The target was the HicA family toxin of a type II toxin-antitoxin system from Nostocaceae.

Target sequence, numbered from 1: MPQKIRELKAILQKAGFNYRPAKGSHTFWTHPLILDEPVTIAGKDGDDAPKYLEKQIKKVLNRLEELQKQSSKNDEDEA

Starting nanobody, the first template, also numbered sequentially from 1: QVQLQESGGGLVQAGGSLRLSCAASGNIDSIGSVGWYRQAPGKEREFVAAILSGGRTYYADSVKGRFTISRDNAKNTVYLQMNSLKPEDTAVYYCASDASYYWGQGTQVTVSS

The two are predicted to dock like this:
């Protein structure tokens, strides 16, 4: 089932990403452990997410999970 | 406009030390949160260490106890002190910042046995 844009944003925010608004509906998402792979999200919160965005977010979340296993623990996952 | 420049790489024998610098150029108040990443030939880029604007640090398990990241806010520079270097630390090291959204060109670190 395709996810909505708002659901992807909520997943990133729960995972500890920060974001900046951009013009239009764009937002720019970064996490302090993966500053080399920012995610740009376009589209309305109620839209279905495009497949490339779902794949990108899955990749960065997997990378984040691996980094958290290899790095100091913090409380971001408990919220 | 803010740009990042890595420096301090070189050739060193195993057990040696290097200090890398990630310097921001341009008119900025802060370099922001900075992360170091490295990429060896044929491998994906991997996380090395990060320092947040508030000073909190993170290290990959492979470098804990050997590498130390620090910041000098007056110079808008972040340093990576690399001690007890091993041949597997050989890579091009890159820094990234949430203030600039750009990569530096990287600095080569080569550790010979």
């Amino acid at each position: 089932m395709p996810q909505k844009i708002r659901e992807l944003k909520a997943i990133l925010q729960k995972a500890g990403f920060n974001y900046r608004p951009a013009k239009g509906s764009h937002t720019f998402w970064t996490h302090p452990l993966i500053l080399d792979e920012p995610v740009t999200i376009a589209g309305k919160d109620g839209d279905d997410a495009p497949k490339y965005l779902e794949k990108q977010i899955k990749k960065v979340l997997n990378r984040l999970e691996e980094l958290q296993k290899q790095s100091s623990k913090n409380d971001e996952d408990e919220a | 406009q803010v740009q990042l420049q890595e420096s301090g790489g070189g050739l060193v024998q195993a057990g040696g030390s290097l200090r890398l610098s990630c310097a921001a150029s341009g008119n900025i108040d802060s370099i922001g949160s900075v992360g170091w990443y490295r990429q060896a030939p044929g491998k994906e880029r991997e996380f090395v260490a990060a320092i947040l604007s508030g000073g909190r640090t993170y290290y990959a398990d492979s470098v804990k106890g050997r590498f130390t990241i620090s910041r000098d806010n007056a110079k808008n520079t972040v340093y990576l002190q690399m001690n007890s270097l091993k041949p597997e630390d050989t890579a091009v090291y890159y820094c990234a910042s949430d203030a600039s959204y750009y990569w530096g060109q990287g600095t080569q670190v080569t550790v010979s046995s």

Both the structures and the binding effects described here were computed, not measured, so each effect is best read as a prediction that rests on a model.

## Mutant 1: Y59F, D98N, Y101I

These mutations fell in CDR2 (Y59F) and CDR3 (D98N and Y101I) of the binder. Together they were predicted to be damaging, and the template stayed as it was. Neither the template nor the mutant was placed on the target with any confidence, so there were no contacts to compare. In chemical terms, the mutant gave up a hydroxyl at 59, a negative charge at 98 and an aromatic ring at 101; which of these mattered could not be told.

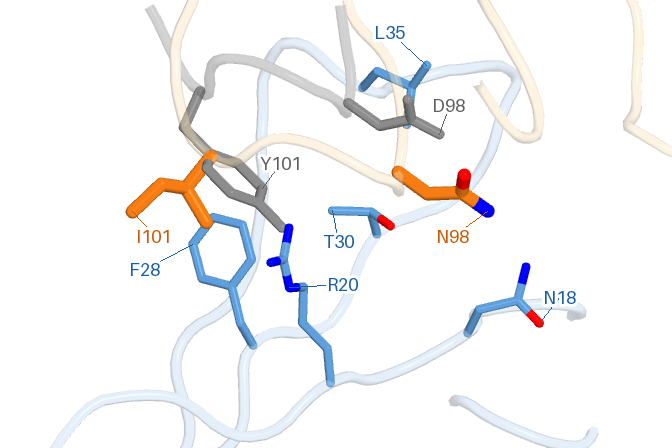
Close-up of binder mutations D98N and Y101I near target residues R20, F28, T30 and L35, with the old side chains in gray, the new ones in orange and the target's residues in blue. These views use one predicted model apiece and draw its polar contacts as dashes; some don't hold up in repeat predictions, and the text doesn't count them.

## Mutant 2: R56K, Y58W, A99N

Two mutations lay in CDR2 and one, A99N, in CDR3. The set was predicted to be tolerated, with affinity about level, so the template was kept. It had no reliable pose to compare against. In the mutant, W58 rested against target L33, K56 came only lightly near target D75, and N99 held no lasting contact. Lysine kept the positive charge of arginine and tryptophan kept an aromatic ring at 58, which may be why so little changed.

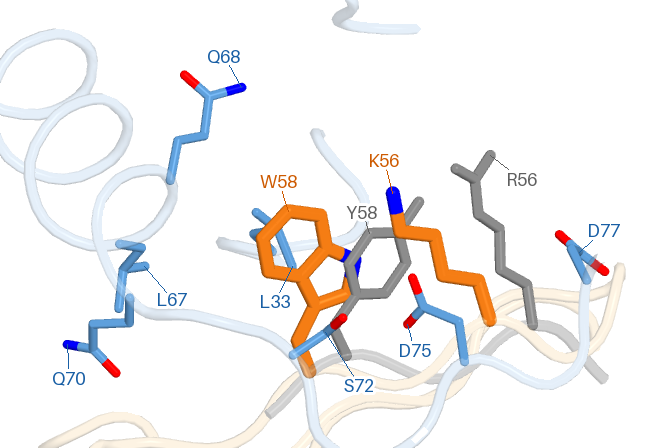
Close-up of binder mutations Y58W and R56K near target residues L33, Q70, S72 and D75.

## Mutant 3: S33D, T57Y, Y59W

S33D changed CDR1, while T57Y and Y59W changed CDR2. Predicted affinity rose by a large margin, and all three mutations were carried into a new template. A usable pose now appeared. D33 lay against target L35. Y57 paired backbone to backbone with target N74, made a further hydrogen bond to it from its own backbone, and covered it with its side chain. W59 paired in the same backbone fashion with target S72 and touched S72, K73 and N74. The larger aromatic side chains probably offered more contact surface, though the gain belonged to the trio and could not be divided.

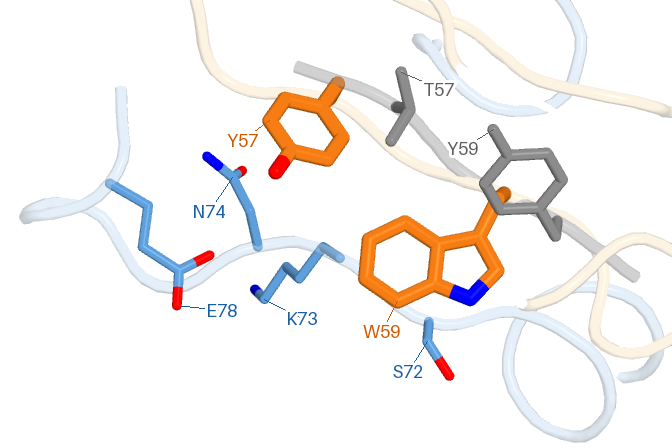
Close-up of binder mutations Y59W and T57Y near target residues S72, K73 and N74.

## Mutant 4: L52V, A96F, Y101F

L52V sat in CDR2; A96F and Y101F sat in CDR3. Predicted affinity fell, and the template was retained. The mutated positions kept their partners: V52 still met target P32, F96 still met L35 and D36, and F101 held R20 and F28 while adding T30 and P38. The losses came from the framework, where Y37 dropped its hydrogen bond to the backbone of target L33 and R45 left D36, although R45 also escaped the like charge of R63. The added bulk at 96 may have fitted poorly, but this mutant could not prove it.

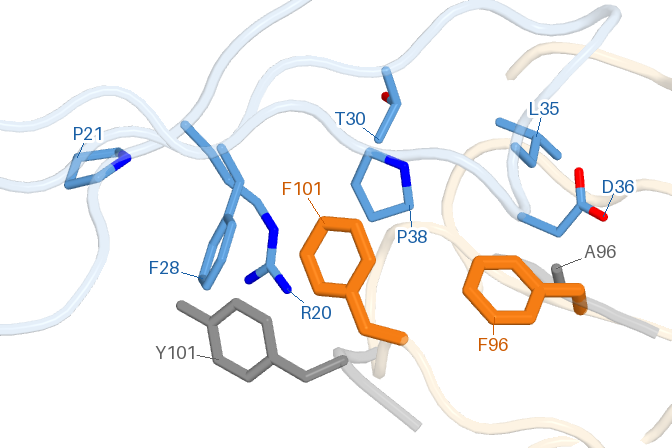
Close-up of binder mutations Y101F and A96F near target residues R20, F28, T30, L35, D36 and P38.

## Mutant 5: Y58S, A96L, Y101V

Here one CDR2 residue and two CDR3 residues changed. The combination was predicted to be severely damaging, and the template did not move. In the template, Y58 covered target P32, L33 and K73, A96 touched L35 and D36, and Y101 lay on R20 and F28. The mutant had no dependable pose, so its own contacts could not be read. Two aromatic rings had been replaced by much smaller side chains, a likely loss of contact surface, while A96L again put more bulk at 96.

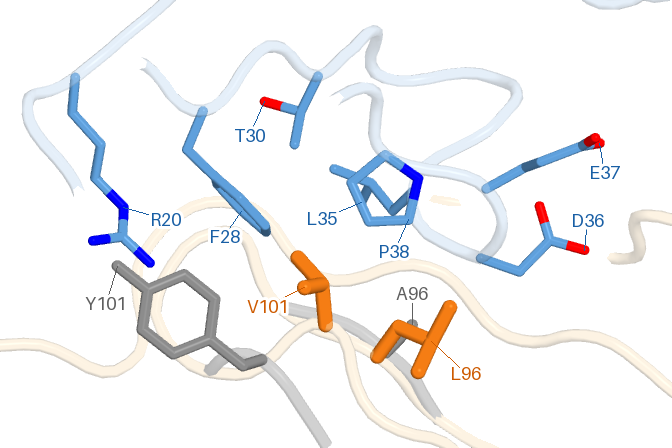
Close-up of binder mutations Y101V and A96L, laid onto the earlier design's pose, near target residues R20, F28, L35 and D36.

## Mutant 6: Y57T, W59Y, D98N

The first two mutations reversed CDR2 changes made earlier, and the third neutralized an acid in CDR3. Predicted affinity fell, so Y57, W59 and D98 stayed in the template. T57 and Y59 kept only light contact around target S71, S72 and N74, without the former backbone pairing. N98 preserved the backbone hydrogen bond to R20 but no longer touched T30. Elsewhere, D33 came away from L35, and R56 exchanged its salt bridge with E76 for contact with E78, also leaving the like charge of K73. The smaller side chains at 57 and 59 probably held this stretch of the target less well.

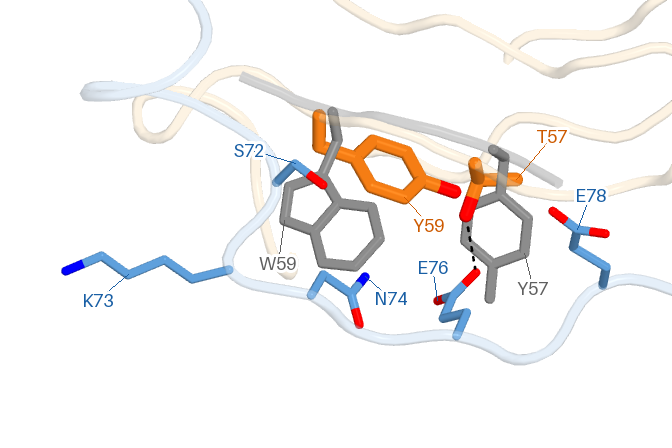
Close-up of binder mutations W59Y and Y57T near target residues S72, K73, N74, E76 and E78.

## Mutant 7: A50L, Y57I, S100T

A50L and Y57I were in CDR2, S100T in CDR3. This mutant was predicted to be badly damaging, and the template stood. Before the change, A50 made slight contact with target P32, S100 did the same with R20 and F28, and Y57 had its full set of N74 contacts. Afterward no pose could be trusted. Isoleucine is greasy but lacks tyrosine's aromatic ring, which may have counted against it; the blame could equally have lain with either of the other mutations.

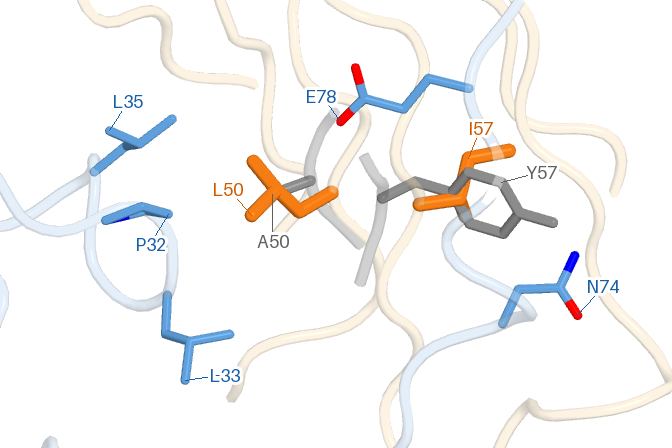
Close-up of binder mutations Y57I and A50L near target residues P32, L33, L35 and N74.

## Mutant 8: L52M, G54R, Y58F

All three mutations were in CDR2. They were predicted to be tolerated, leaving affinity nearly unchanged, and none was adopted. M52 stayed on target P32, and F58 kept all of Y58's neighbors: P32, L33 and K73. Position 54 had no stable target contact before or after. The one recorded loss was framework Y37 moving off L35. For touching this patch, the aromatic ring at 58 seemed to matter more than its hydroxyl.

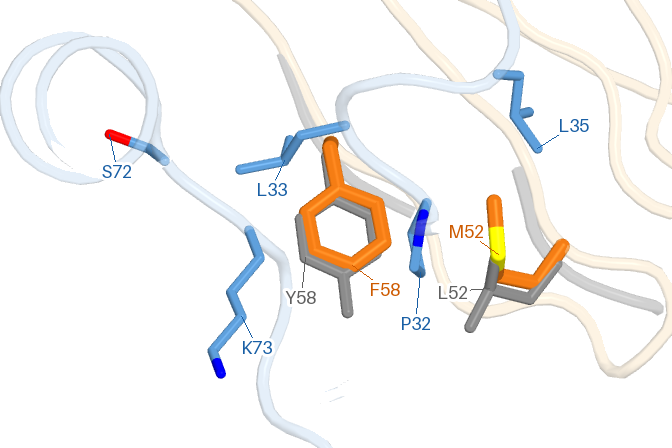
Close-up of binder mutations Y58F and L52M near target residues P32, L33 and K73.

## Mutant 9: Y57T, Y101P

One mutation was in CDR2 and the other in CDR3. Predicted affinity dropped sharply, and the template remained. It had relied on Y57 for backbone bonding and side-chain contact at target N74, and on Y101 for contact with R20 and F28. The mutant gave no credible pose. Both mutations removed an aromatic ring, a plausible shared weakness, but their separate effects stayed unknown.

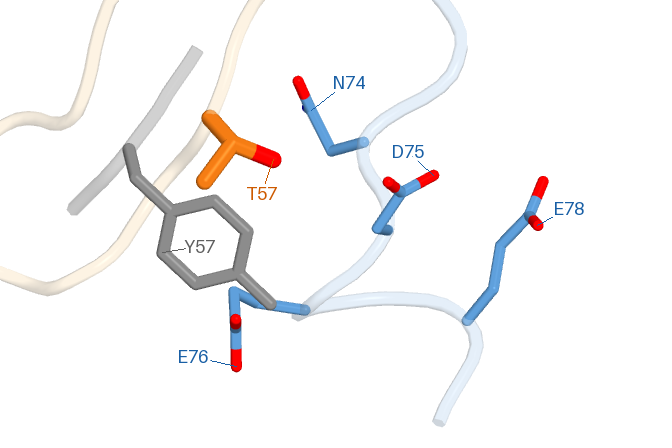
Close-up of binder mutation Y57T near target residues N74, D75 and E76.

## Mutant 10: Y57T, W59Y, Y101P

This was the preceding pair with W59Y, another CDR2 mutation, added. It too was predicted to be highly damaging, so nothing was carried forward. W59 had paired with the backbone of target S72 and touched S72, K73 and N74; those contacts, like those of Y57 and Y101, could not be traced in a mutant without a reliable pose. Since the pair had already failed in the predictions, this result said little about W59Y itself.

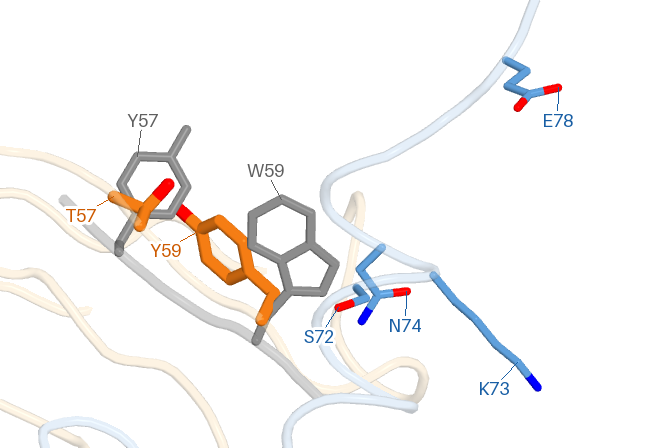
Close-up of binder mutations W59Y and Y57T near target residues S72, K73 and N74.

## Mutant 11: V34F, Y58F, D98N

The mutations were spread over CDR1, CDR2 and CDR3, in that order. Predicted affinity fell, and the template was left alone. Yet the contacts looked healthy: F34 grazed target L35 as V34 had, F58 kept P32, L33 and K73, and N98 kept both its backbone hydrogen bond to R20 and its contact with T30. Y37 even gained a hydrogen bond to the backbone of P32, and D61 a contact with S71. The contacts therefore did not explain the fall. Losing the negative charge of D98 near the positive R20 was one possibility.

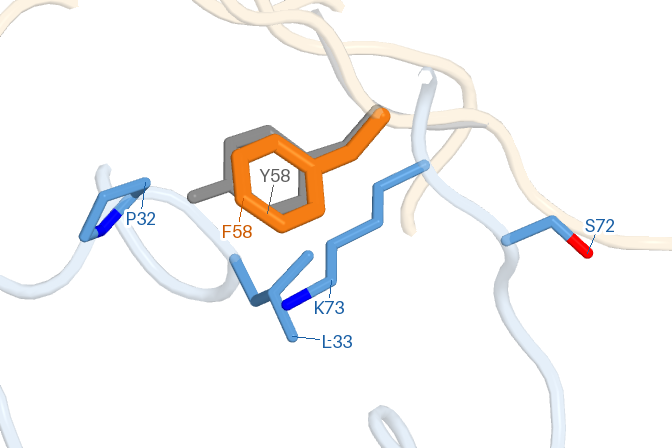
Close-up of binder mutation Y58F near target residues P32, L33 and K73.

## Mutant 12: L52T, G54Y, A99R

Two CDR2 mutations were joined by A99R in CDR3. The set was predicted to be advantageous, and T52, Y54 and R99 all entered the new template. The direct contacts hardly changed: T52 still met target P32, Y54 had no steady partner, and R99 touched R20 as lightly as A99 had, despite their like charges. Nearby, G55 gained a hydrogen bond from its backbone to N74, and R56 settled against K73. These modest changes did not clearly account for the gain, nor show which mutation brought it.

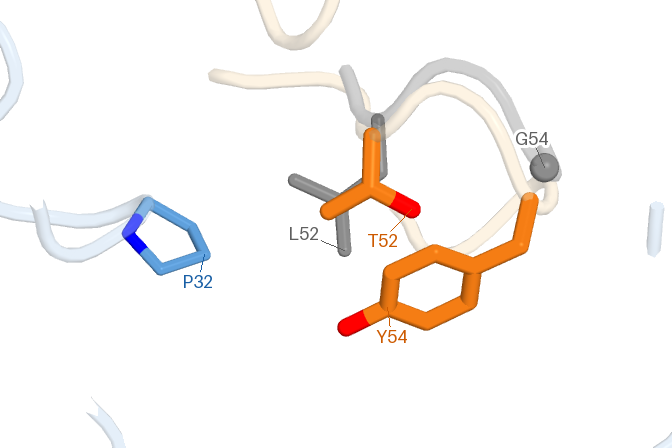
Close-up of binder mutations L52T and G54Y near target residue P32.

## Mutant 13: Y58R, D98V

Y58R altered CDR2 and D98V altered CDR3. Predicted affinity fell steeply, so Y58 and D98 were kept. In the template, Y58 covered target P32, L33 and K73, while D98 touched T30. The mutant had no pose worth reading. An arginine at 58 would have brought a positive charge toward the positive K73 and removed the aromatic ring, a reasonable suspect, though D98V was changed at the same time.

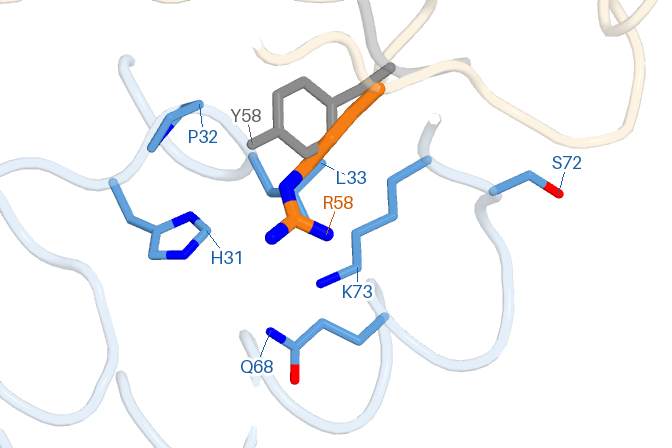
Close-up of binder mutation Y58R near target residues P32, L33 and K73.

## Mutant 14: W59Y, D98A

This pair again touched CDR2 and CDR3. It was predicted to be strongly damaging, and both template residues survived. Y59 kept only a faint contact with target S71, losing the backbone pairing with S72 and the contacts with S72, K73 and N74. Around it, R56 left K73 and Y57 lost a backbone hydrogen bond to N74. A98, by contrast, still touched T30 and bonded to R20 through its backbone. The visible damage was thus centered on CDR2, but the loss of charge at 98 may have contributed.

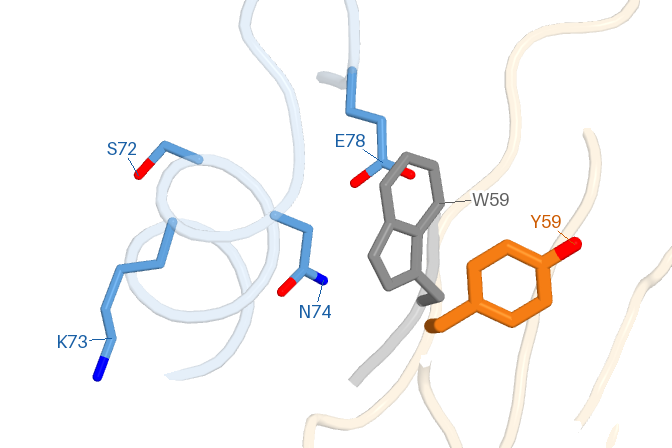
Close-up of binder mutation W59Y near target residues S72, K73 and N74.

## Mutant 15: R56I, W59D

Both mutations were in CDR2. Predicted affinity rose, and I56 and D59 joined the template. I56 lay on target K73 and D75, without the like charge that R56 had held near K73; relief of that repulsion may have helped. D59 kept the backbone pairing with S72 and hydrogen-bonded to N74, in place of tryptophan's broader contact. G55 now paired with the backbone of E76 instead of bonding to N74, Y57 reached E76, and K64 took up a hydrogen bond to S72 as D61 lost one. The two mutations were not tested apart.

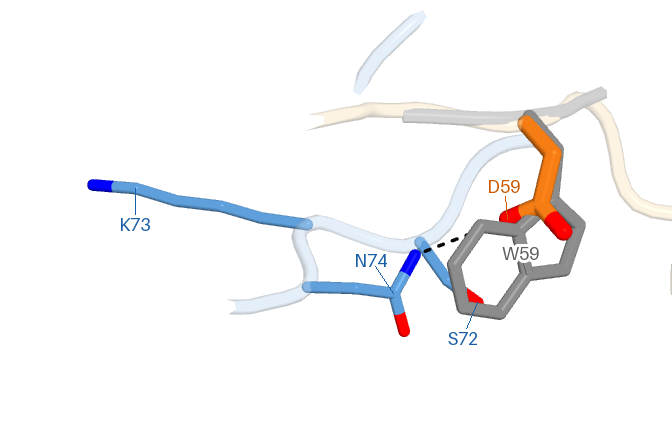
Close-up of binder mutation W59D near target residues S72, K73 and N74.

## Mutant 16: D33S, Y57I, D59Y

D33S lay in CDR1, the other two in CDR2. The mutant was predicted to be severely damaging, and the template held. S33 barely reached target L35. I57 kept the backbone pairing and side-chain contact with N74 but lost its second hydrogen bond there and its contact with E76. Y59 still paired with S72 but no longer bonded to N74. G55 also lost E76, and I56 lost D75. Fewer polar contacts along this stretch plausibly explained the fall, without singling out one mutation.

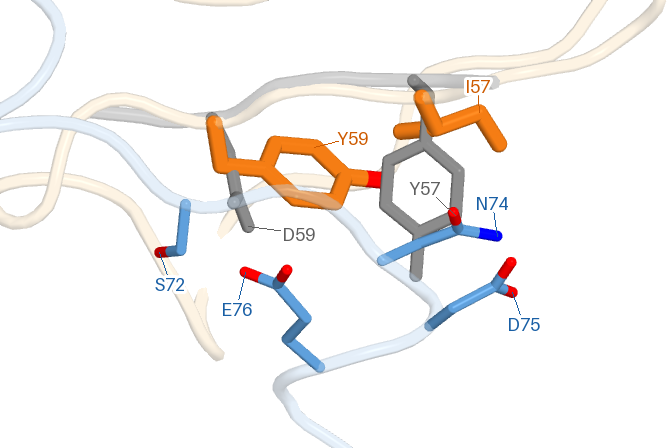
Close-up of binder mutations Y57I and D59Y near target residues S72, N74, D75 and E76.

## The resulting design

The best design overall was the R56I, W59D mutant, which also carried S33D, L52T, G54Y, T57Y and A99R. Its predicted affinity was far above that of the starting nanobody, and its modeled interface was moderately confident.

Final binder sequence: QVQLQESGGGLVQAGGSLRLSCAASGNIDSIGDVGWYRQAPGKEREFVAAITSYGIYYDADSVKGRFTISRDNAKNTVYLQMNSLKPEDTAVYYCASDRSYYWGQGTQVTVSS

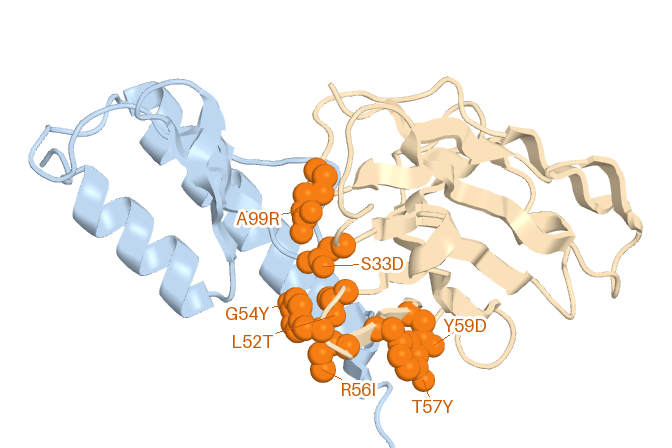
The whole final complex, with the target in pale blue, the binder in pale orange and the side chains that differ from the start shown as orange spheres.

## What this target wants from a binder

The predictions favor a CDR2 that bonds along target S72 to E76, largely through its backbone. At 57 they favor tyrosine: every mutant that replaced it with threonine or isoleucine fared worse, though always alongside other mutations. At 59, tryptophan and then aspartate each arrived in an improved design, while returns to tyrosine came only in losing sets. At 56, a neutral, greasy isoleucine suits the neighborhood of K73 better than a positive charge seems to.

Position 58 should keep an aromatic ring for P32, L33 and K73. Tryptophan and phenylalanine each appeared in a tolerated set, while serine and arginine appeared only in sharply damaging ones. Position 52 needs only modest contact with P32, and threonine served there.

In CDR3, the predictions favor keeping tyrosine at 101, beside F28, and aspartate at 98, near T30 and R20; every set that changed either one lost. Position 96 is best left small, since phenylalanine and leucine both came with losses. In CDR1, aspartate at 33 accompanied the largest gain. In the framework, Y37 and R45 add support around L33, L35 and D36, where R45 forms a salt bridge with D36.

What to avoid, then, is trimming the aromatic residues at 57, 58 and 101, neutralizing D98, or adding bulk at 96. Most of these mutations were tested in groups, so each lesson is a lead to test one mutation at a time.